The target was an immunity protein 35 domain-containing protein from Streptomycetaceae.

Target sequence: MREQDEALQAAAAFLARSQRDTEPPLAIDTELVRESNGLLIVPYNSVQYLASREAREQLLDCWPILVDLERGDVRFGTLEERHLWKNTSA

Starting minibinder sequence: SEELRRLMKKALRLLAKIDPDKAEEVSAKVARKKKFASELDELGFYMFIVDNMQEFLDKMEAQGLIEDEEALKELREVLAEMEKKIEEMFAALQ

A model of the two together, with the target as the first chain:
Amino acid sequence: MREQDEALQAAAAFLARSQRDTEPPLAIDTELVRESNGLLIVPYNSVQYLASREAREQLLDCWPILVDLERGDVRFGTLEERHLWKNTSA
Amino acid sequence: SEELRRLMKKALRLLAKIDPDKAEEVSAKVARKKKFASELDELGFYMFIVDNMQEFLDKMEAQGLIEDEEALKELREVLAEMEKKIEEMFAALQ
């Protein structure tokens, strides 16, 4: 629990310093956070989308943030890691 | 890839029939991306958009917001074609 809280705080801080001026305000989506293979997978989108869940508010270029739970590294996911969040229902 | 650029332009034209503001938003992001650091970076960029656009369309449809059903069907076909092409190109890099 607390270890996940620390990882979520790290992901939120990473997102804040990564956000570009041309984007609406962004936040992590704590409702869809999950863990796989030692990585915490943290989706994010606009604050407006997260509050409303209205499709039109959804940003279309948000890959999840990955937090390495052992090393503490934080980064955006890449195509090489897409299987971690795209194929999770299997 | 010239084929992926062509498919993305087609996808954005179809998206404009569904949500012109969203189409403009994505088009600006694509236009800003003048060069890719690698083929893998290019494939990732297009796949990010394909994945999120598919999710967007699912939500739009679930919320009853799609008026142009023909454009929706065509766009899903283009996105599926893009996804398959990107997966093939990615596998070739492995």

All structures and binding effects described here were predicted by computation; none was measured.

The first step put phenylalanine in place of the binder's Lys22, tryptophan in place of Phe48 and methionine in place of Asp51, which severely compromised predicted affinity. Lys22 had hydrogen-bonded to the backbone of target Arg56 and Gln58, Phe48 had rested against target Trp63, and Asp51 had formed salt bridges with target Arg82 and Lys86. The variant could not be placed reliably on the target. Losing those polar links may have mattered, but no single change could be blamed.

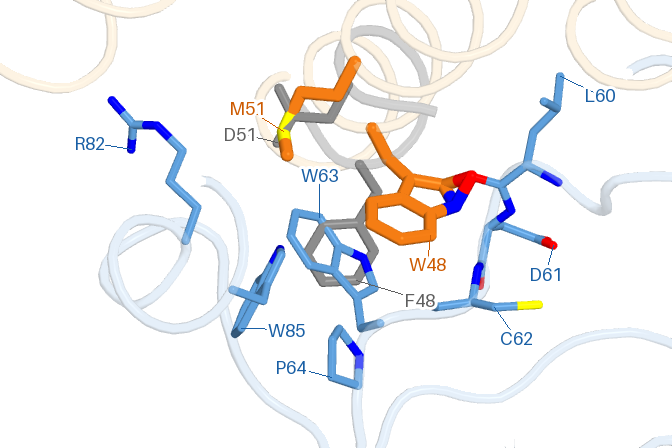
Tryptophan in place of Phe48 and methionine in place of Asp51 near target Trp63, Arg82 and Trp85, with old side chains gray, new ones orange and target residues blue. These views use one predicted model apiece and draw its polar contacts as dashes; the text follows the consensus of the predictions, so the two can differ.

Relative to the starting design, lysine in place of Glu74 seemed to leave predicted complex formation about the same. Neither side chain, on the binder's fourth helix, made lasting contact with the target. Binder Phe48 picked up a contact with target Trp85, but the change was not kept.

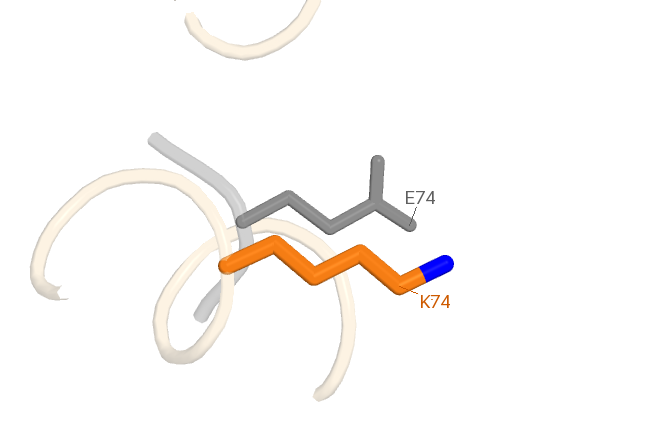
Lysine in place of Glu74, with no target residue near enough to be drawn.

With arginine in place of Lys59, on the binder's third helix, binding was expected to be better. Arginine lay against target Tyr49 and Ala55 as lysine had, and added a hydrogen bond to Tyr49, plausibly because its guanidinium group reached farther and offered more donors. Elsewhere, binder Phe48 gained contacts with target Thr78 and Trp85, and binder Asn52 bonded to the backbone of target Cys62. This became the best design so far.

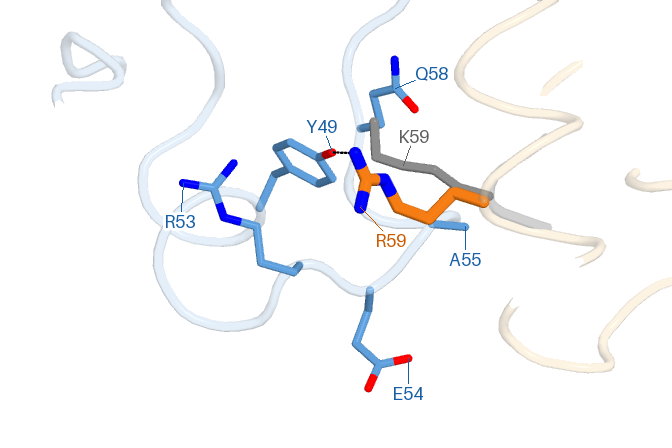
Arginine in place of Lys59, near target Tyr49, Ala55 and Gln58.

Glutamine in place of Lys22, glutamate in place of Met47 and tyrosine in place of Phe48 together cut the binder's predicted affinity sharply and were dropped. Met47 had packed against target Leu79 and Arg82, and Phe48 against target Trp63, Thr78 and Trp85. Making that patch more polar while shortening binder residue 22 may have weakened two attachment points, though no dependable model of the complex emerged to show it.

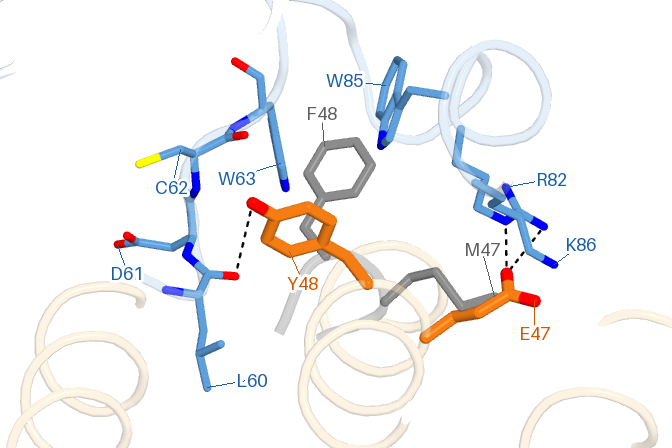
Tyrosine in place of Phe48 and glutamate in place of Met47, near target Trp63, Arg82 and Trp85.

Relative to the best design so far, arginine in place of Lys22, lysine in place of Leu65 and lysine in place of Glu87 seemed to disfavor modelled complex formation. Binder Arg22 kept the backbone hydrogen bonds but leaned on target Arg56 instead of Leu60. Binder residue 65, in a loop, traded packing against target Arg56 for a salt bridge with target Glu54. Binder Lys87 put a like charge beside target Arg82, where glutamate had formed a salt bridge. Both repulsion and lost packing could have contributed, and the set was discarded.

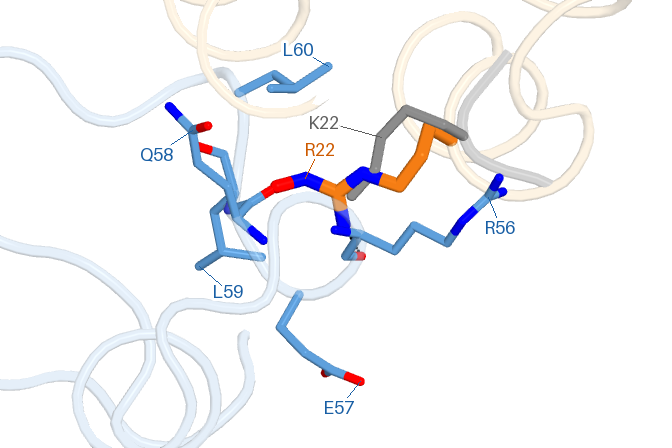
Arginine in place of Lys22, near target Arg56, Gln58 and Leu60.

When the binder carried isoleucine in place of Phe56, glycine in place of Arg59 and tryptophan in place of Leu65, binding was predicted to be poorer. Ile56 retained contact with target Leu60 but exchanged Ala55 for Gln58, while Trp65 met target Arg56 as leucine had. Gly59, lacking a side chain, lost target Tyr49 and only grazed Ala55. The salt bridge from binder Asp19 to target Arg56 also disappeared. None of the changes was retained.

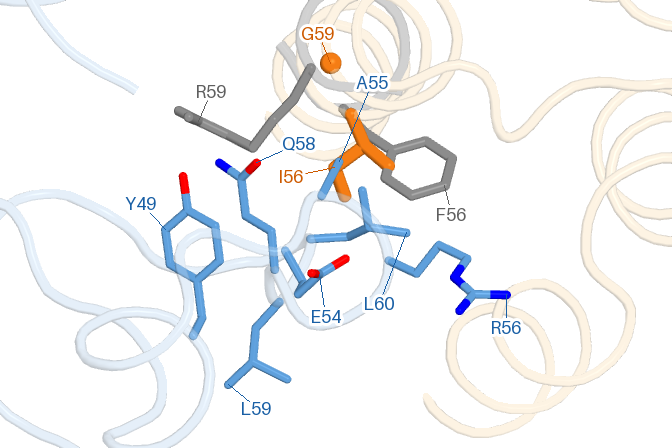
Isoleucine in place of Phe56 and glycine in place of Arg59, near target Tyr49, Ala55 and Leu60.

Leucine in place of Ile49, on the binder's third helix, spared predicted affinity without improving it, so isoleucine stayed. Isoleucine had only brushed target Leu60, and leucine brushed both Leu60 and Asp61. Exchanging similar hydrophobic side chains at so light a contact apparently mattered little.

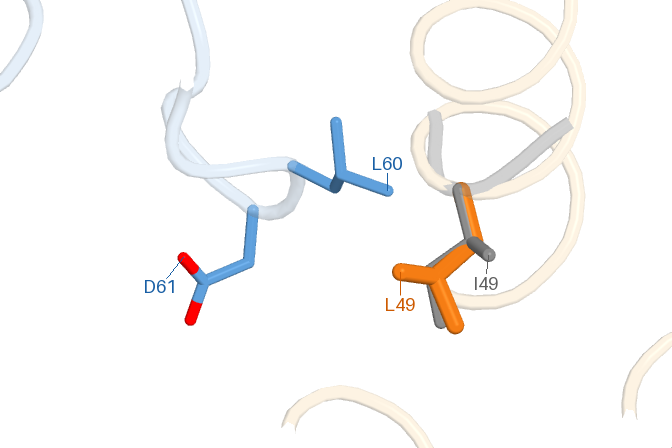
Leucine in place of Ile49, near target Leu60 and Asp61.

Compared with the best design so far, arginine in place of Lys22, this time alone, appeared to disfavor predicted complex formation. From the binder's second helix, arginine still bonded to the backbone of target Arg56 and Gln58 and lay against Leu60. However, binder Asn52 lost its hydrogen bond to the backbone of target Leu60, suggesting that the bulkier side chain disturbed the fit around this target loop. Lysine stayed.

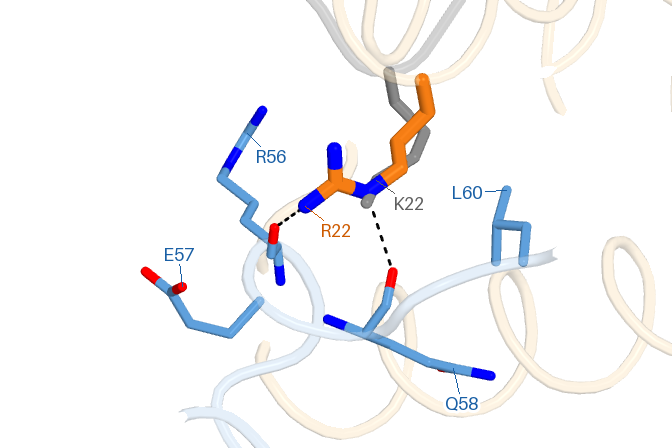
Arginine in place of Lys22, beside target Arg56, Glu57, Gln58 and Leu60.

With tyrosine in place of Glu55, on the binder's third helix, binding was expected to be poorer. The ring packed against target Gln58, which glutamate had hardly reached. Binder Arg59, however, left target Tyr49 and bonded to the backbone of target Arg53, and binder Asn52 lost its bond to target Cys62. The new packing seemingly cost more than it supplied, and the change was dropped.

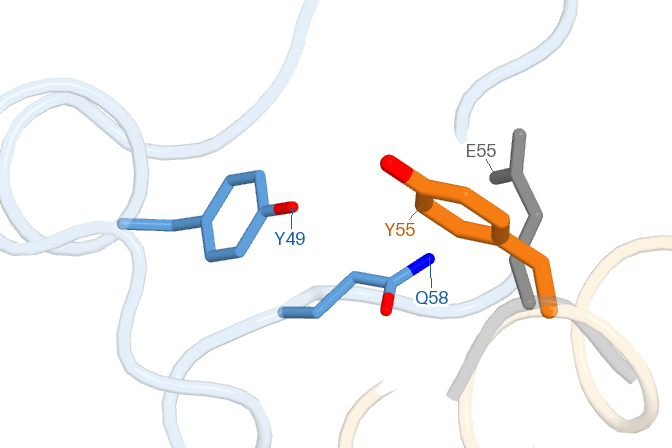
Tyrosine in place of Glu55, near target Tyr49 and Gln58.

A step combining asparagine in place of Lys22, tryptophan in place of Asn52 and histidine in place of Glu55 greatly compromised the binder's computed affinity and was rejected. Glu55 had been peripheral, but Lys22 and Asn52 had both hydrogen-bonded to the target loop's backbone and touched its Leu60. Replacing both probably undermined that grip, although the new arrangement was too uncertain to interpret.

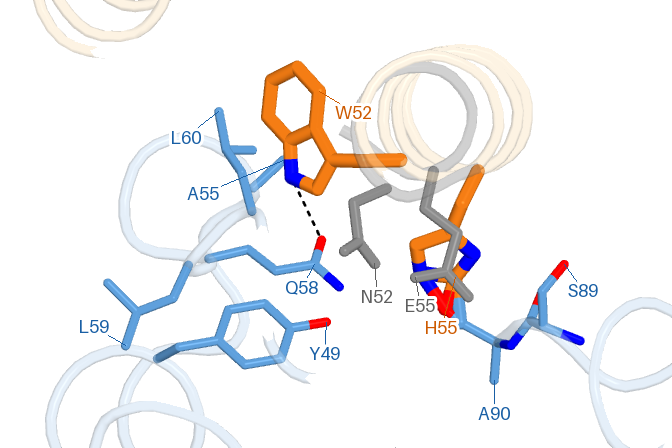
Tryptophan in place of Asn52 and histidine in place of Glu55, near target Tyr49, Gln58 and Leu60.

Against the best design so far, aspartate in place of Glu25, phenylalanine in place of Leu43 and proline in place of Arg59 seemed to disfavor modelled complex formation. Binder residue 25 lost its faint contact with target Leu59, and binder residue 43 still only skimmed target Leu79. Proline kept contact with target Ala55 but lost Tyr49, and may have strained the binder's third helix, along which the contacts of Leu40, Met47 and Phe48 shifted. The changes were set aside.

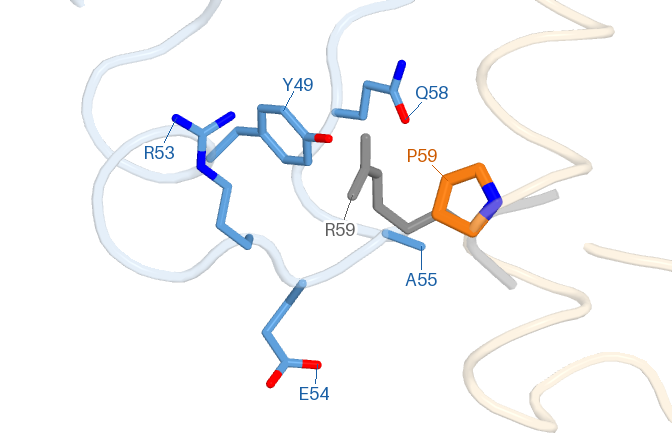
Proline in place of Arg59, near target Tyr49 and Ala55.

With tyrosine in place of the binder's Lys22, binding was predicted to be far poorer, and lysine remained. Tyrosine lay against target Ala55, giving up the backbone bonds to target Arg56 and Gln58 and the contact with Leu60. The binder also sat differently: its Leu40 left target Leu79, and its Phe48 moved from target Thr78 and Trp85 to Leu60 and Asp61. This suggested that lysine helped hold the whole interface in register.

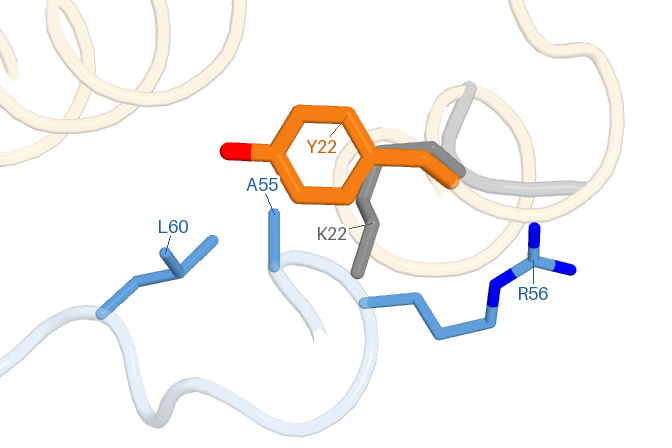
Tyrosine in place of Lys22 near target Ala55, Arg56 and Leu60, with the old binder superimposed on the new pose.

Glycine in place of Phe48, on the binder's third helix, boosted predicted affinity. The ring's packing against target Trp63, Thr78 and Trp85 gave way to slight contact with Leu60 and Trp63, while binder Leu43 settled against target Leu79 and binder Met47 against target Trp63. Glycine usually sacrifices both packing and helix stability, so the ring may have been keeping its neighbors from seating well. This became the best design so far.

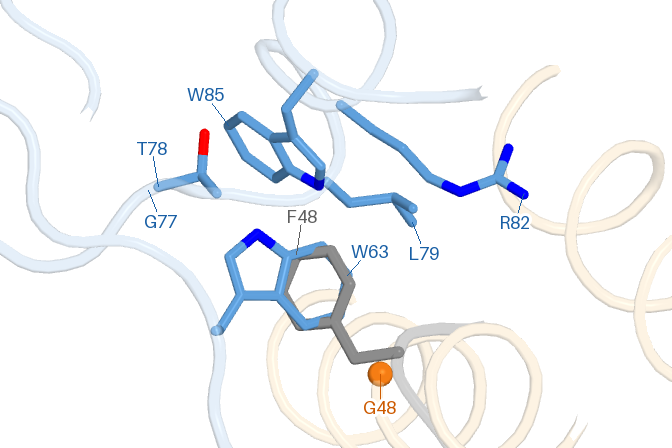
Glycine in place of Phe48, near target Trp63, Thr78, Leu79 and Trp85.

Relative to that design, glutamate in place of Arg32, methionine in place of Gly48 and lysine in place of Glu74 seemed to favor predicted complex formation strongly. On the binder's second helix, Glu32 formed a salt bridge with target Arg20, where arginine had made no lasting contact. Binder Met48 lay against target Asp61, Cys62 and Trp63, perhaps fitting more easily than a rigid ring, while Lys74 stayed out of contact. Binder Ile49 gained packing against target Asp61 and binder Asp51 a hydrogen bond to target Trp63, although binder Leu43 lost its packing against target Leu79 and binder Asn52 its bond to target Leu60. The contacts pointed to Glu32 and Met48 without separating their effects. All three changes were carried forward.

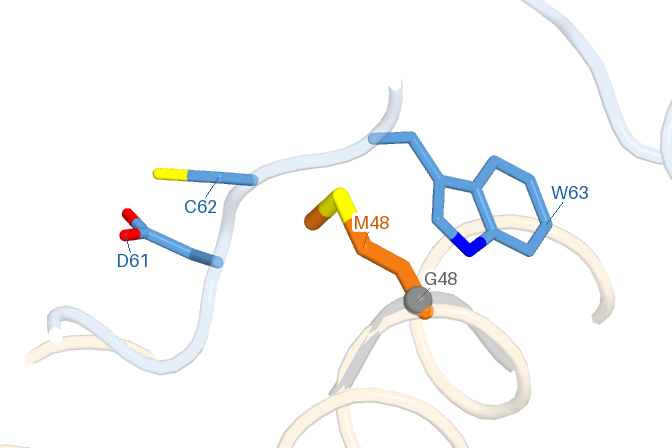
Methionine in place of Gly48, near target Asp61, Cys62 and Trp63.

With asparagine in place of Glu87, on the binder's fourth helix, binding was expected to be comparable. A salt bridge with target Arg82 dwindled to a glancing contact, possibly tolerated because binder Asp51 and Glu83 also paired with that arginine. Glutamate was retained.

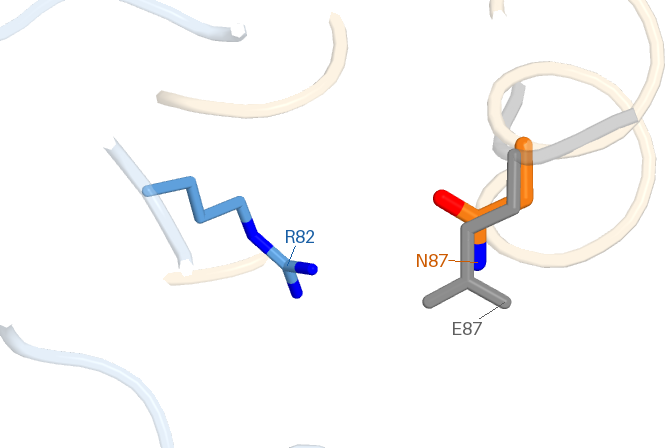
Asparagine in place of Glu87, near target Arg82.

Glutamate in place of the binder's Met47 severely compromised predicted affinity and was not adopted. It touched target Trp63, Leu79 and Arg82 as methionine had, and even added salt bridges with Arg82 and Lys86. However, binder Asp51 lost its hydrogen bond to target Trp63, and binder Asn52 lost bonds to target Gln58 and Cys62 while regaining one to Leu60. The cost of stripping water from a carboxylate beside hydrophobic residues may have outweighed the new charge pairs.

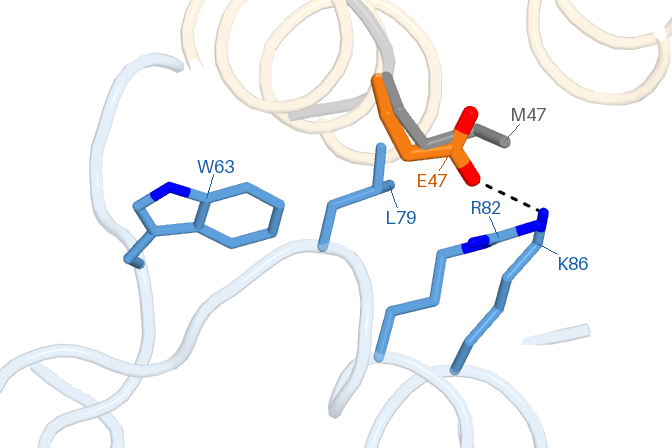
Glutamate in place of Met47, near target Trp63, Leu79, Arg82 and Lys86.

Relative to the best design so far, valine in place of Met48, tyrosine in place of Phe56 and leucine in place of Phe90 appeared to disfavor modelled complex formation. Binder Val48 and Tyr56 kept their predecessors' partners, but the smaller Leu90 held only target Leu79 and lost Glu80. Binder Asp19 also lost its salt bridge with target Arg56, and binder Ile49 its packing against target Asp61. The contacts did not single out a cause, and the changes were dropped.

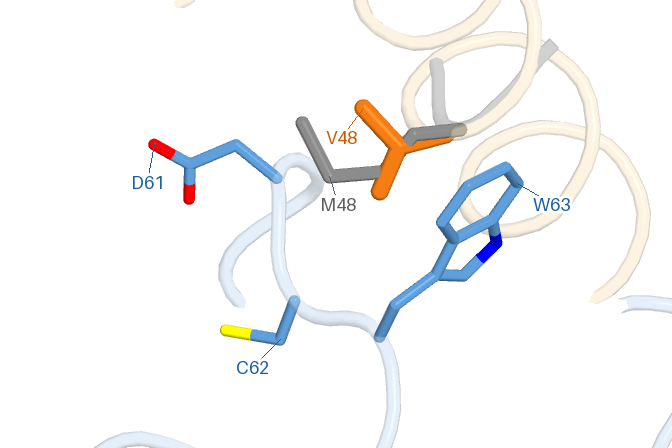
Valine in place of Met48, near target Asp61, Cys62 and Trp63.

The best design overall carried glutamate in place of Arg32, methionine in place of Phe48, arginine in place of Lys59 and lysine in place of Glu74. It was predicted to bind far better than the starting design, and its interface was modelled with confidence.

Final sequence: SEELRRLMKKALRLLAKIDPDKAEEVSAKVAEKKKFASELDELGFYMMIVDNMQEFLDRMEAQGLIEDEEALKKLREVLAEMEKKIEEMFAALQ

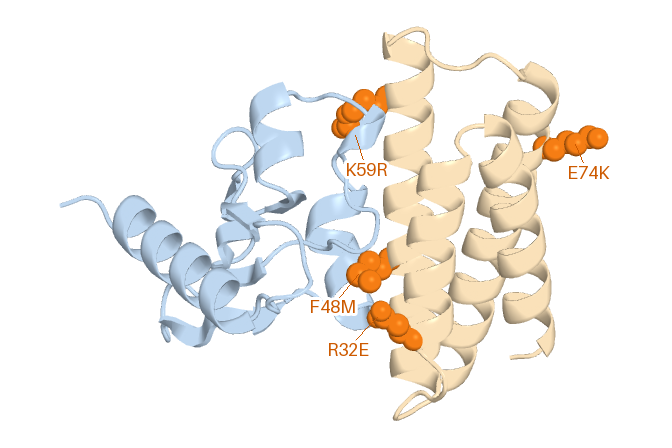
The whole final complex, with the target pale blue, the binder pale orange and side chains that differ from the start shown as orange spheres.

The predictions favored a binder that held the target loop from Gln58 to Trp63 through hydrogen bonds to its backbone and packing around its side chains. Binder Lys22 and Asn52 supplied those bonds, while binder Val26 and Phe56 covered target Leu60 and binder Lys29 paired with target Asp61. Of these, only Lys22 was tested alone, and even arginine could not stand in for it. At binder position 59, the predictions preferred arginine, hydrogen-bonded to target Tyr49.

Around target Trp63 and Leu79, the favored binder side chains were flexible and hydrophobic, Met47 and Met48, with binder Leu40 and Phe90 covering target Leu79 and Glu80. At position 48 even glycine outperformed phenylalanine, while the case for methionine rested on combined changes, as did that for binder Glu32 opposite target Arg20. Acidic binder residues also faced target Arg56, Arg82 and Lys86, although the salt bridge from binder Glu87 appeared dispensable, and single changes at binder positions 49 and 74 made little difference.

The predictions argued against replacing the binder's Lys22, putting a negative charge at its position 47, restoring phenylalanine at 48 or introducing tyrosine at 55. Added contacts at 47 and 55 came with poorer predicted binding and broken hydrogen bonds elsewhere, so the predictions favored judging each change by its effect on the whole interface.